The target is the YCII-related domain-containing protein from Fomitopsidaceae.

Target sequence: MALQPISGTVTAHEAGPHVQLSGSRSDSSVMRKQRSPKMSQANLTLSYYVWAPDSKAGDVAQKRQAILAEHTEWITARRADGSVLYGGAILAKDVKLPLASNPEIAGTILIVKADSQEAARKLVEQEPYYKAGVWDTSDIKVAPVLSRA

Starting minibinder sequence: SKEKERQIRYAVQQFAENLEFAIRVEGLDGKDAYKAHRRFRRELKKKNPDKADFIKRLFKKAEEQLKEILKEKERQ

Co-folded model of the target and the binder:
């Protein structure tokens, strides 16, 4: 599926006064006698943010390497069926591009499409890193995200 | 159909990007990268038997790109 949301962040709730781009104060039809104000919500997408830090166990790097190909296949399949909209490696420290070497990985971030927060958590539990103990499963955060399409 | 071919091309492009990320960022070695490449090709052909030649051509290009990525990594 296409990754369309411009703002993938889950940062602060609305900051200050709304302009007409989000419909948070009003949708555009309120000011102009439009046909249907419900059309303004058609631009909202609901997804789920997943923050999955790596386990602190001393063997996590070896575990990650051992399951990495399976993780790559899982991500590819979930991007193809639209259930994962974005995936990335959380880094232990800042880097510059282009990379000169493999950076130190601290975890995984995903944006997932699901019917509920519980469904999103169940999807996360299927991830090879979850099953293999690469992630610190007690510290995984899953939260709903609204964004503009 | 042309829509089916577009979907297949997109899938191969996404796989290639994910594989490169695994190599450059997450440290996937070349042996496992080729294994994943061959498995994905096989599964895609299974799902799309009427497009086997199209898929073969796409994966030939994808394999060339994979070889270049791995050659770059060896020099680092």
């Amino acid at each position: 599926m296409a990754l369309q949301p411009i703002s993938g962040t889950v940062t602060a709730h609305e900051a200050g006064p709304h302009v007409q781009l989000s419909g948070s104060r009003s949708d555009s039809s309120v000011m102009r006698k439009q046909r249907s104000p419900k059309m303004s919500q058609a631009n909202l997408t609901l997804s789920y943010y997943v923050w999955a830090p790596d386990s602190k166990a001393g063997d996590v790097a070896q575990k990650r390497q051992a399951i990495l190909a399976e993780h790559t296949e899982w991500i590819t399949a979930r991007r193809a069926d639209g259930s994962v909209l974005y995936g990335g490696a959380i880094l232990a420290k800042d880097v510059k591009l282009p990379l000169a070497s493999n950076p130190e990985i601290a975890g995984t971030i995903l944006i997932v499409k699901a019917d509920s927060q519980e469904a999103a958590r169940k999807l996360v539990e299927q991830e090879p890193y979850y099953k293999a103990g690469v992630w610190d499963t007690s510290d995984i955060k899953v939260a709903p995200v609204l964004s503009r399409a | 159909s042309k829509e089916k071919e577009r979907q297949i091309r997109y899938a191969v492009q996404q796989f290639a990007e994910n594989l490169e990320f695994a190599i450059r960022v997450e440290g996937l070695d070349g042996k496992d990268a080729y294994k994943a490449h061959r498995r994905f090709r096989r599964e895609l052909k299974k799902k799309n038997p009427d497009k086997a030649d199209f898929i073969k051509r796409l994966f030939k290009k994808a394999e060339e790109q994979l070889k270049e990525i791995l050659k770059e990594k060896e020099r680092q």

All structures and effects on binding described here were computed, and none has been tested by experiment.

## Mutant 1: R24L and V25T

R24L and V25T changed neighbors in the binder's first helix. R24 had made a backbone hydrogen bond to N102 in a target loop, and V25 had rested against target P103. The calculation strongly disfavored the pair, and no reliable bound arrangement emerged. Threonine resembles valine in shape but adds a hydroxyl, which may suit a proline ring poorly, although either substitution could have been responsible.

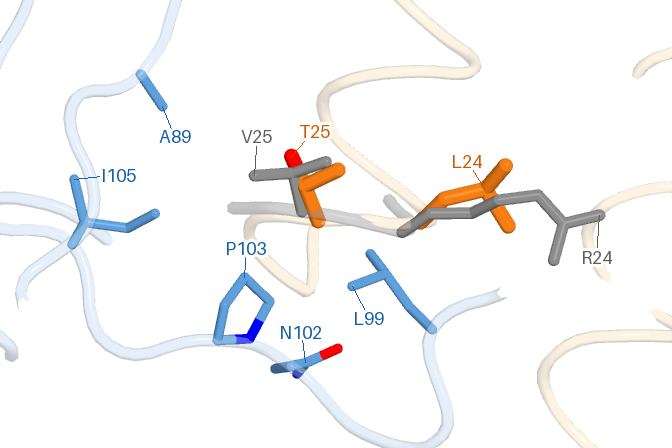
V25T and R24L near target N102 and P103, with old side chains in gray, new ones in orange and target residues in blue. The close-ups each come from a single predicted structure, whose polar contacts are dashed; the description keeps to bonds found in a majority of the models.

## Mutant 2: A22V and E26R

A22V and E26R both lay in the first helix, where A22 had only grazed target L68 and T72. E26 had formed a salt bridge with target R64, leaned on L68, and hydrogen-bonded to Y129 and, through a backbone contact, Q65. This mutant was disfavored. V22 now met L68, but R26 put a positive charge beside R64, and the binder shifted, losing its contact with target A89. Repulsion in place of attraction was a plausible cause, though it was not tested alone.

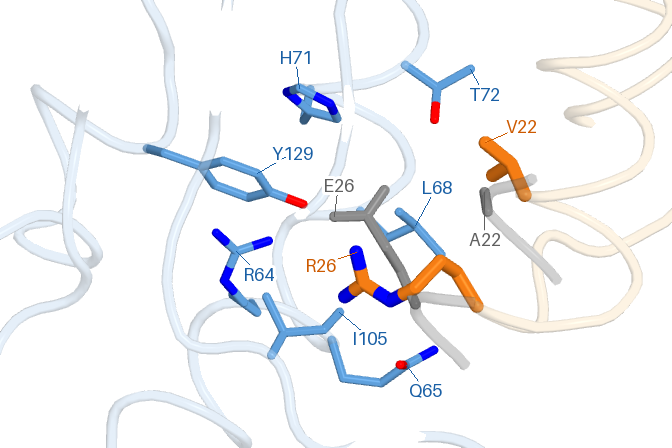
E26R and A22V with target R64, Q65, L68 and Y129.

## Mutant 3: E26P and L28F

E26P replaced the partner of target R64, while L28F enlarged a binder loop residue that had lain against target L68 and A69. The calculation weighed heavily against this mutant and could not place it with confidence. Proline removes the charge and constrains the backbone, and phenylalanine needs more room than leucine, so either might have disturbed the fit.

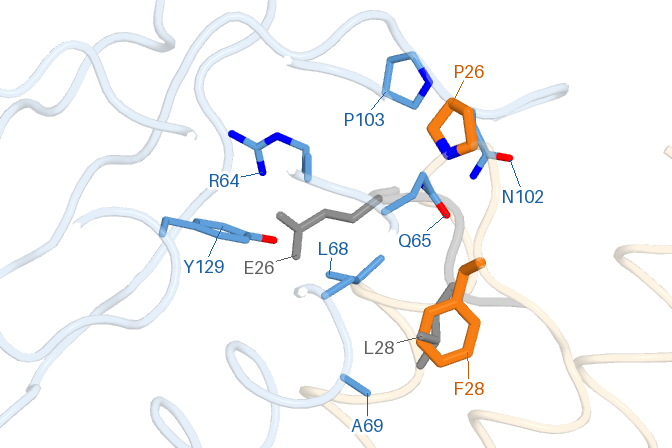
E26P and L28F laid onto the parent's pose, near target R64, L68 and A69.

## Mutant 4: E26I

E26I alone exchanged the glutamate that had reached target R64 and Y129 for a branched hydrocarbon. It was strongly disfavored, leaving no dependable model of the complex. Isoleucine could in principle cover target L68, but it offers nothing to the neighboring polar groups, which probably mattered more.

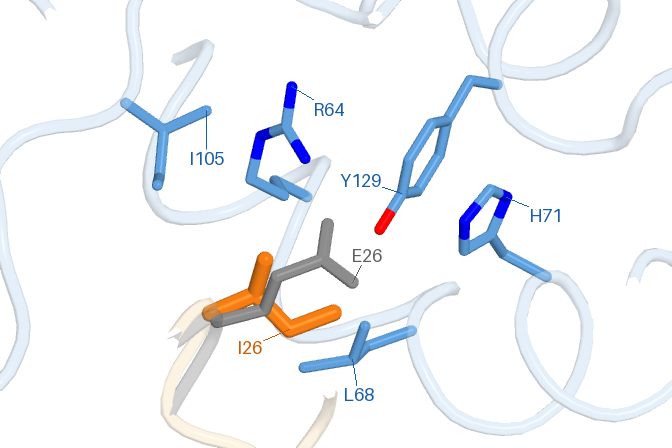
E26I laid onto the parent's pose, among target R64, L68 and Y129.

## Mutant 5: V25F and K73S

V25F enlarged the residue against target P103, and K73S shortened a lysine in the binder's third helix that had hydrogen-bonded to target N102. Together they were heavily disfavored, and the binder's position became uncertain. A phenyl ring may have crowded the target loop, but the effect of shortening the lysine could not be separated from it.

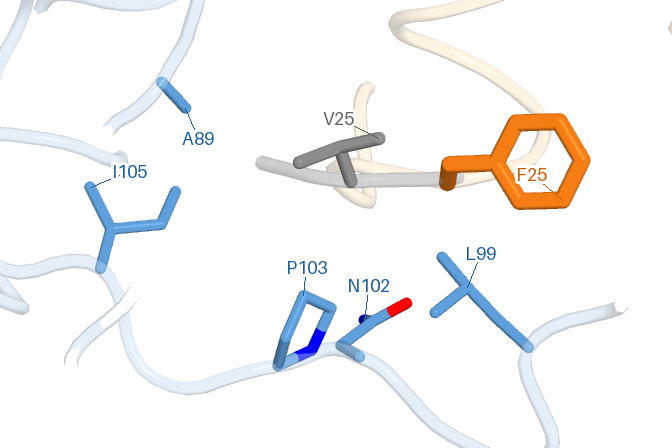
V25F beside target L99, N102 and P103.

## Mutant 6: N18D and K73R

N18D added a negative charge in the first helix, where N18 had hydrogen-bonded to target T76. K73R changed the binder's lysine partner of target N102. The calculation strongly favored this mutant, and it became the parent sequence.

D18 kept the hydrogen bond, packed against T76 and formed a salt bridge with target R79. Binder E17 also paired with R79, whereas R73 only brushed N102. Aspartate is nearly the same shape as asparagine, so it could add charge complementarity without demanding space. That seemed the likelier source of the gain, although neither substitution was tried separately.

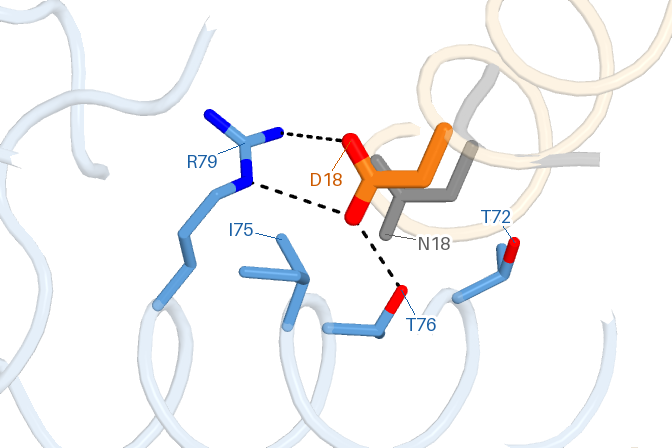
N18D with target T72, I75, T76 and R79.

## Mutant 7: I23M and E26D

I23M changed a first-helix residue with a backbone hydrogen bond to target N102. E26D shortened the glutamate, which in the new parent sequence touched target R64, L68, I105 and Y129. The pair was disfavored. M23 kept the backbone bond, and D26 still reached R64 and L68, but it lost I105 and Y129 as the binder moved. This suggested that length mattered at position 26 as well as charge, though the methionine may have contributed.

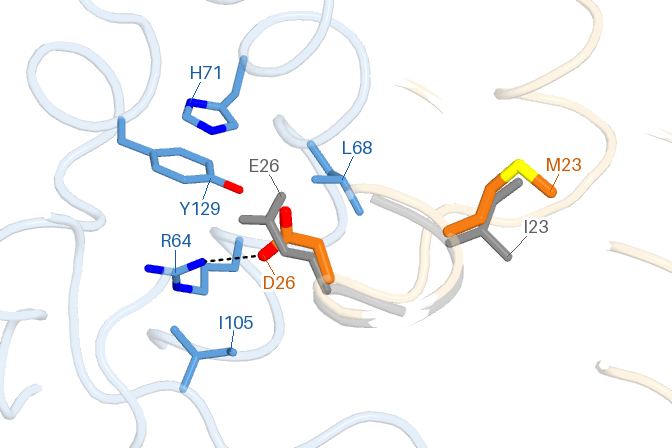
E26D and I23M with target R64, L68, I105 and Y129.

## Mutant 8: R24H and V25L

R24H and V25L altered the binder's backbone link to target N102 and its contact with P103. The calculation strongly disfavored them and found no convincing placement. A backbone bond does not require arginine as such, so the change in shape at position 25 was a reasonable suspect, but histidine could not be excluded.

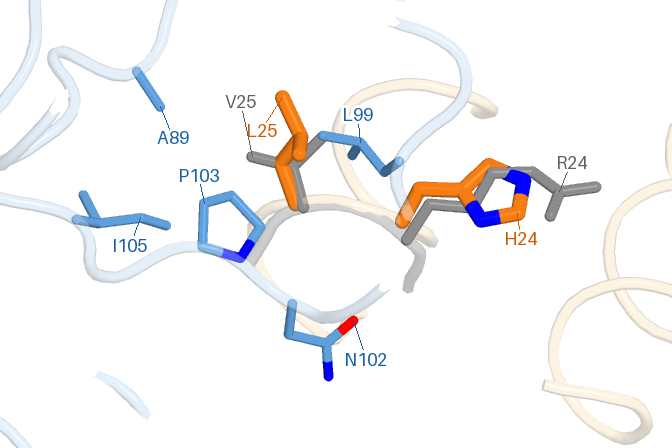
V25L and R24H near target N102, P103 and I105.

## Mutant 9: E26I

E26I was tried again, now in the parent sequence carrying D18 and R73, where E26 still paired with target R64 and hydrogen-bonded to Y129. Once more it was heavily disfavored, with no trustworthy bound model. The added salt bridges to target R79 apparently could not compensate for a nonpolar residue here.

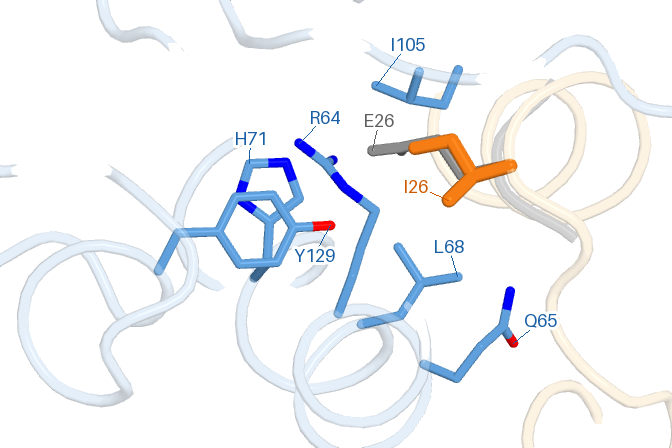
E26I near target R64, Q65, L68 and Y129.

## Mutant 10: I8L and Q14L

I8L and Q14L lay early in the first helix. I8 had made no consistent contact with the target, while Q14 had rested on target R79. This mutant was favored by the calculation, and both substitutions were carried forward.

L8 remained uninvolved, but L14 covered target R79 and A80, and binder D18 gained a hydrogen bond to the backbone of target T76. Leucine suits an alanine methyl and the aliphatic stem of arginine, and it is a good helix former. The contacts pointed to Q14L, without ruling out an indirect effect of I8L.

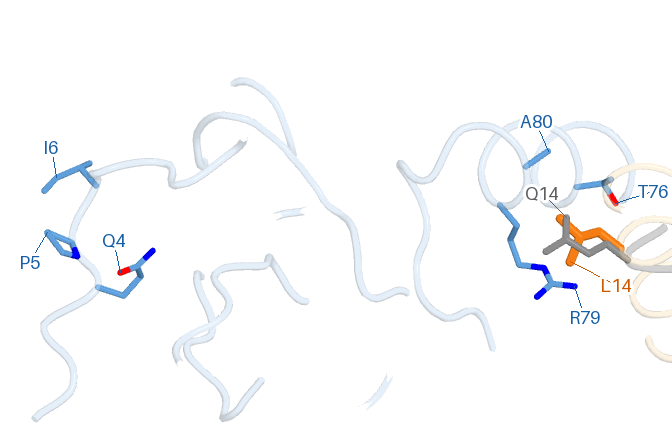
Q14L with target T76, R79 and A80.

## Mutant 11: F15L

F15L reduced the first-helix side chain that had lain against target T76. The calculation favored it, making this the new parent sequence.

L15 still touched T76. In the binder's second helix, A36 now met target E73, and R39 gained a salt bridge to target E70. The smaller side chain may have let that helix settle against the target. Hydrogen bonds from binder E26 to target Y129 and from binder D18 to the T76 backbone disappeared, so neither seemed essential.

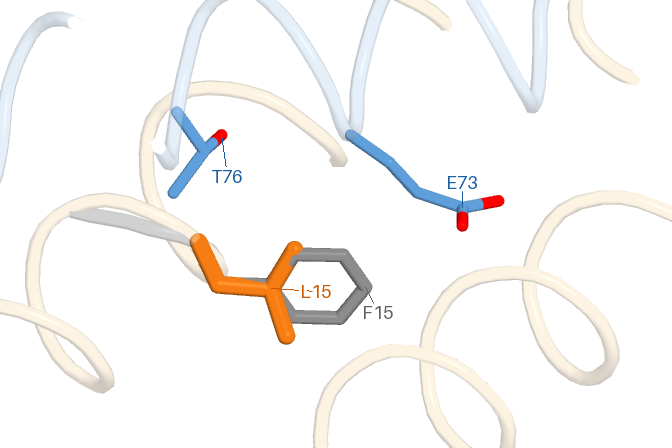
F15L beside target E73 and T76.

## Mutant 12: L28F

L28F, this time alone, placed an aromatic ring where the binder's loop leucine had covered target L68 and A69. It was strongly disfavored. F28 touched the same residues, and binder E26 even regained target I105 and Y129, although binder R39 no longer packed against target E70. These modest changes did not explain so large a penalty.

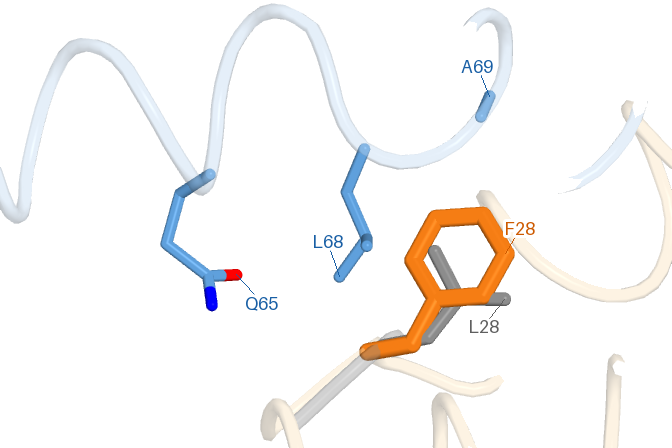
L28F with target Q65, L68 and A69.

## Mutant 13: V25L

V25L by itself lengthened the binder side chain seated on target P103. The calculation came down heavily against it. L25 left P103 and barely reached N102, and the whole binder shifted. Binder R24 lost its backbone bond to N102, E17 lost target R79, and F21 moved from target A89 to M1 and A2. Together with the threonine and phenylalanine mutants, this suggested a site that needs a compact, nonpolar residue.

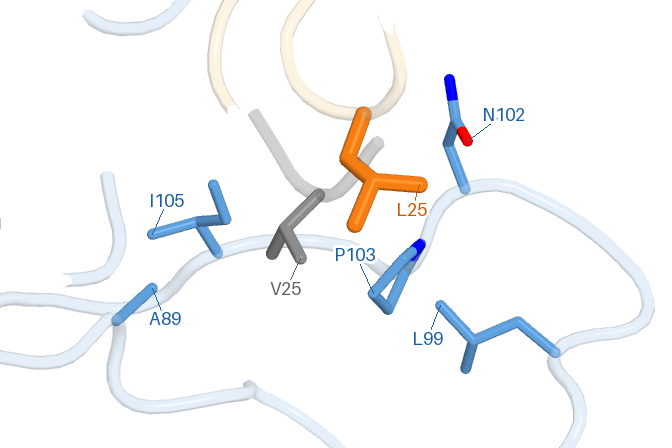
V25L near target A89, N102 and P103.

## Mutant 14: L19F and R39A

L19F enlarged a first-helix residue that had scarcely touched target T72. R39A truncated the second-helix arginine that had bridged target E70 and E73. The combination was disfavored. F19 spread over target A69, T72 and E73, but A39 made only a glancing contact with E73, and binder A36 lost that residue. The added packing probably failed to repay the lost salt bridges, though the ring might have carried its own cost.

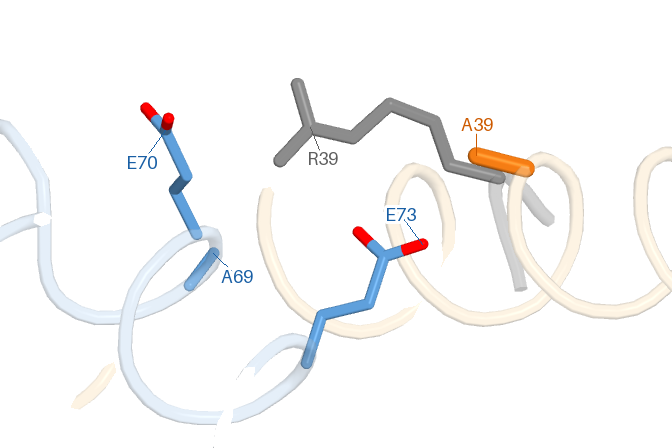
R39A with target A69, E70 and E73.

## Mutant 15: D32H and F40W

D32H and F40W both lay in the second helix. D32 had skimmed target A69, while F40 had covered target E73, T76 and A77. The calculation disfavored this mutant. Both new residues kept essentially the old contacts, but binder R39 lost its salt bridge to target E70, and binder G27 its backbone bond to target Q65. The larger indole may have nudged the helix without reaching anything new, although D32H could also have been involved.

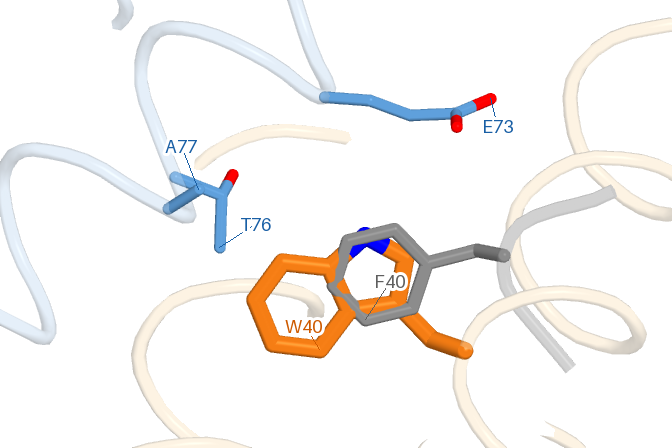
F40W against target E73, T76 and A77.

## Mutant 16: D29N

D29N neutralized a binder loop residue that had only just reached target Q65. The calculation was essentially indifferent, and the parent sequence was retained. N29 was equally peripheral, suggesting that this charge contributed little.

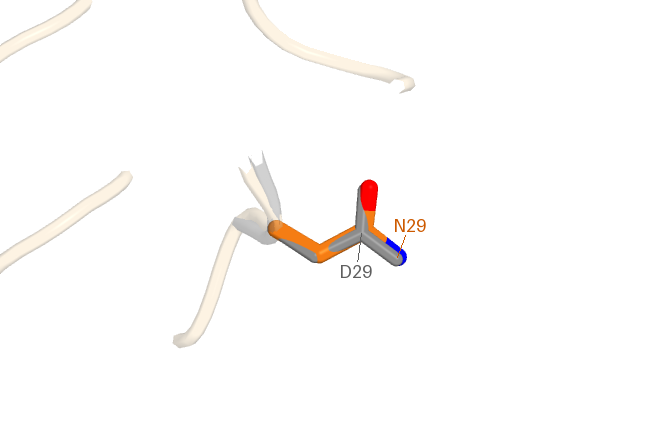
D29N, with no target residue close enough to be drawn.

## Mutant 17: A11I

A11I enlarged a first-helix alanine that had made slight contact with target T76 and A80. It was neither favored nor disfavored, and was not kept. I11 packed against A80, and binder L19 against target T72, but this extra contact apparently added little.

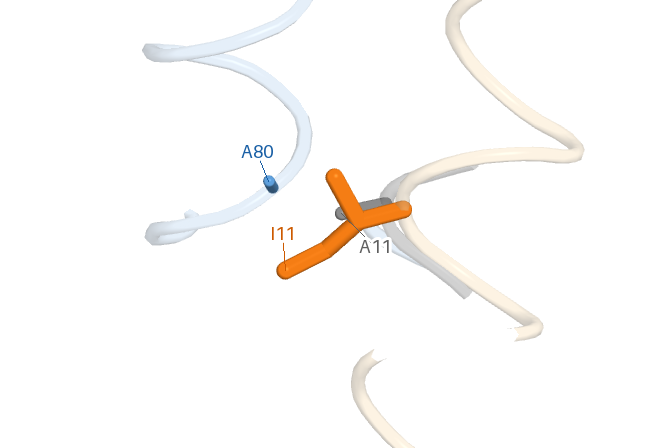
A11I beside target A80.

## Mutant 18: R39K

R39K kept the positive charge of the binder residue that had spanned target E70 and E73. The substitution was disfavored by the calculation. K39 paired only with E73, the binder shifted, and its F40 lost target A77. Arginine's longer reach and broad guanidinium group probably let it engage both glutamates where lysine, like alanine, did not.

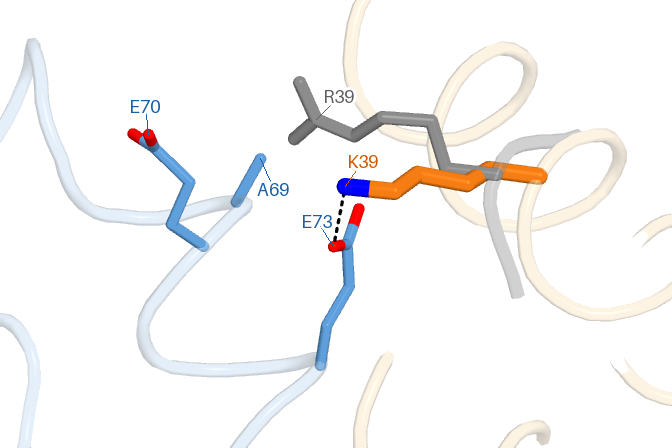
R39K with target A69, E70 and E73.

## What the target wants

The best design was mutant 11, which carried I8L, Q14L, F15L, N18D and K73R. The calculation strongly favored it over the start and modeled its interface with confidence.

Final sequence: SKEKERQLRYAVQLLAEDLEFAIRVEGLDGKDAYKAHRRFRRELKKKNPDKADFIKRLFKKAEEQLKEILKERERQ

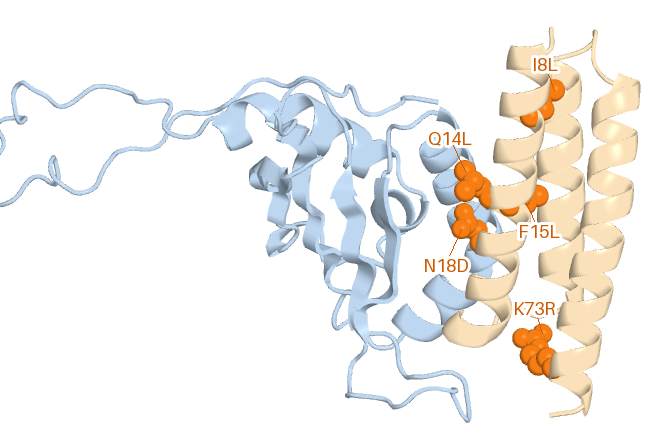
The final complex, with the target in pale blue, the binder in pale orange and side chains that differ from the start as orange spheres.

The predictions favored complementary charges along the target's helical surface: binder E17 and D18 for target R79, binder E26 for target R64, and binder R39 for target E70 and E73. Shape appeared to count too, with arginine preferred to lysine at 39 and, less certainly, glutamate to aspartate at 26.

Around these pairs, the models favored nonpolar side chains of moderate size: binder L14 on target R79 and A80, L15 on T76, V25 on P103, and L28 on L68 and A69. Binder F21 on target A89 and F40 on target E73, T76 and A77 supplied aromatic packing, while binder R24 and G27 made backbone hydrogen bonds with target N102 and Q65.

The clearest things to avoid, according to the predictions, were a nonpolar residue at binder position 26, a larger residue at 25, and phenylalanine at 28. Positions 11 and 29 tolerated the substitutions tried, but added bulk never improved the predicted binding.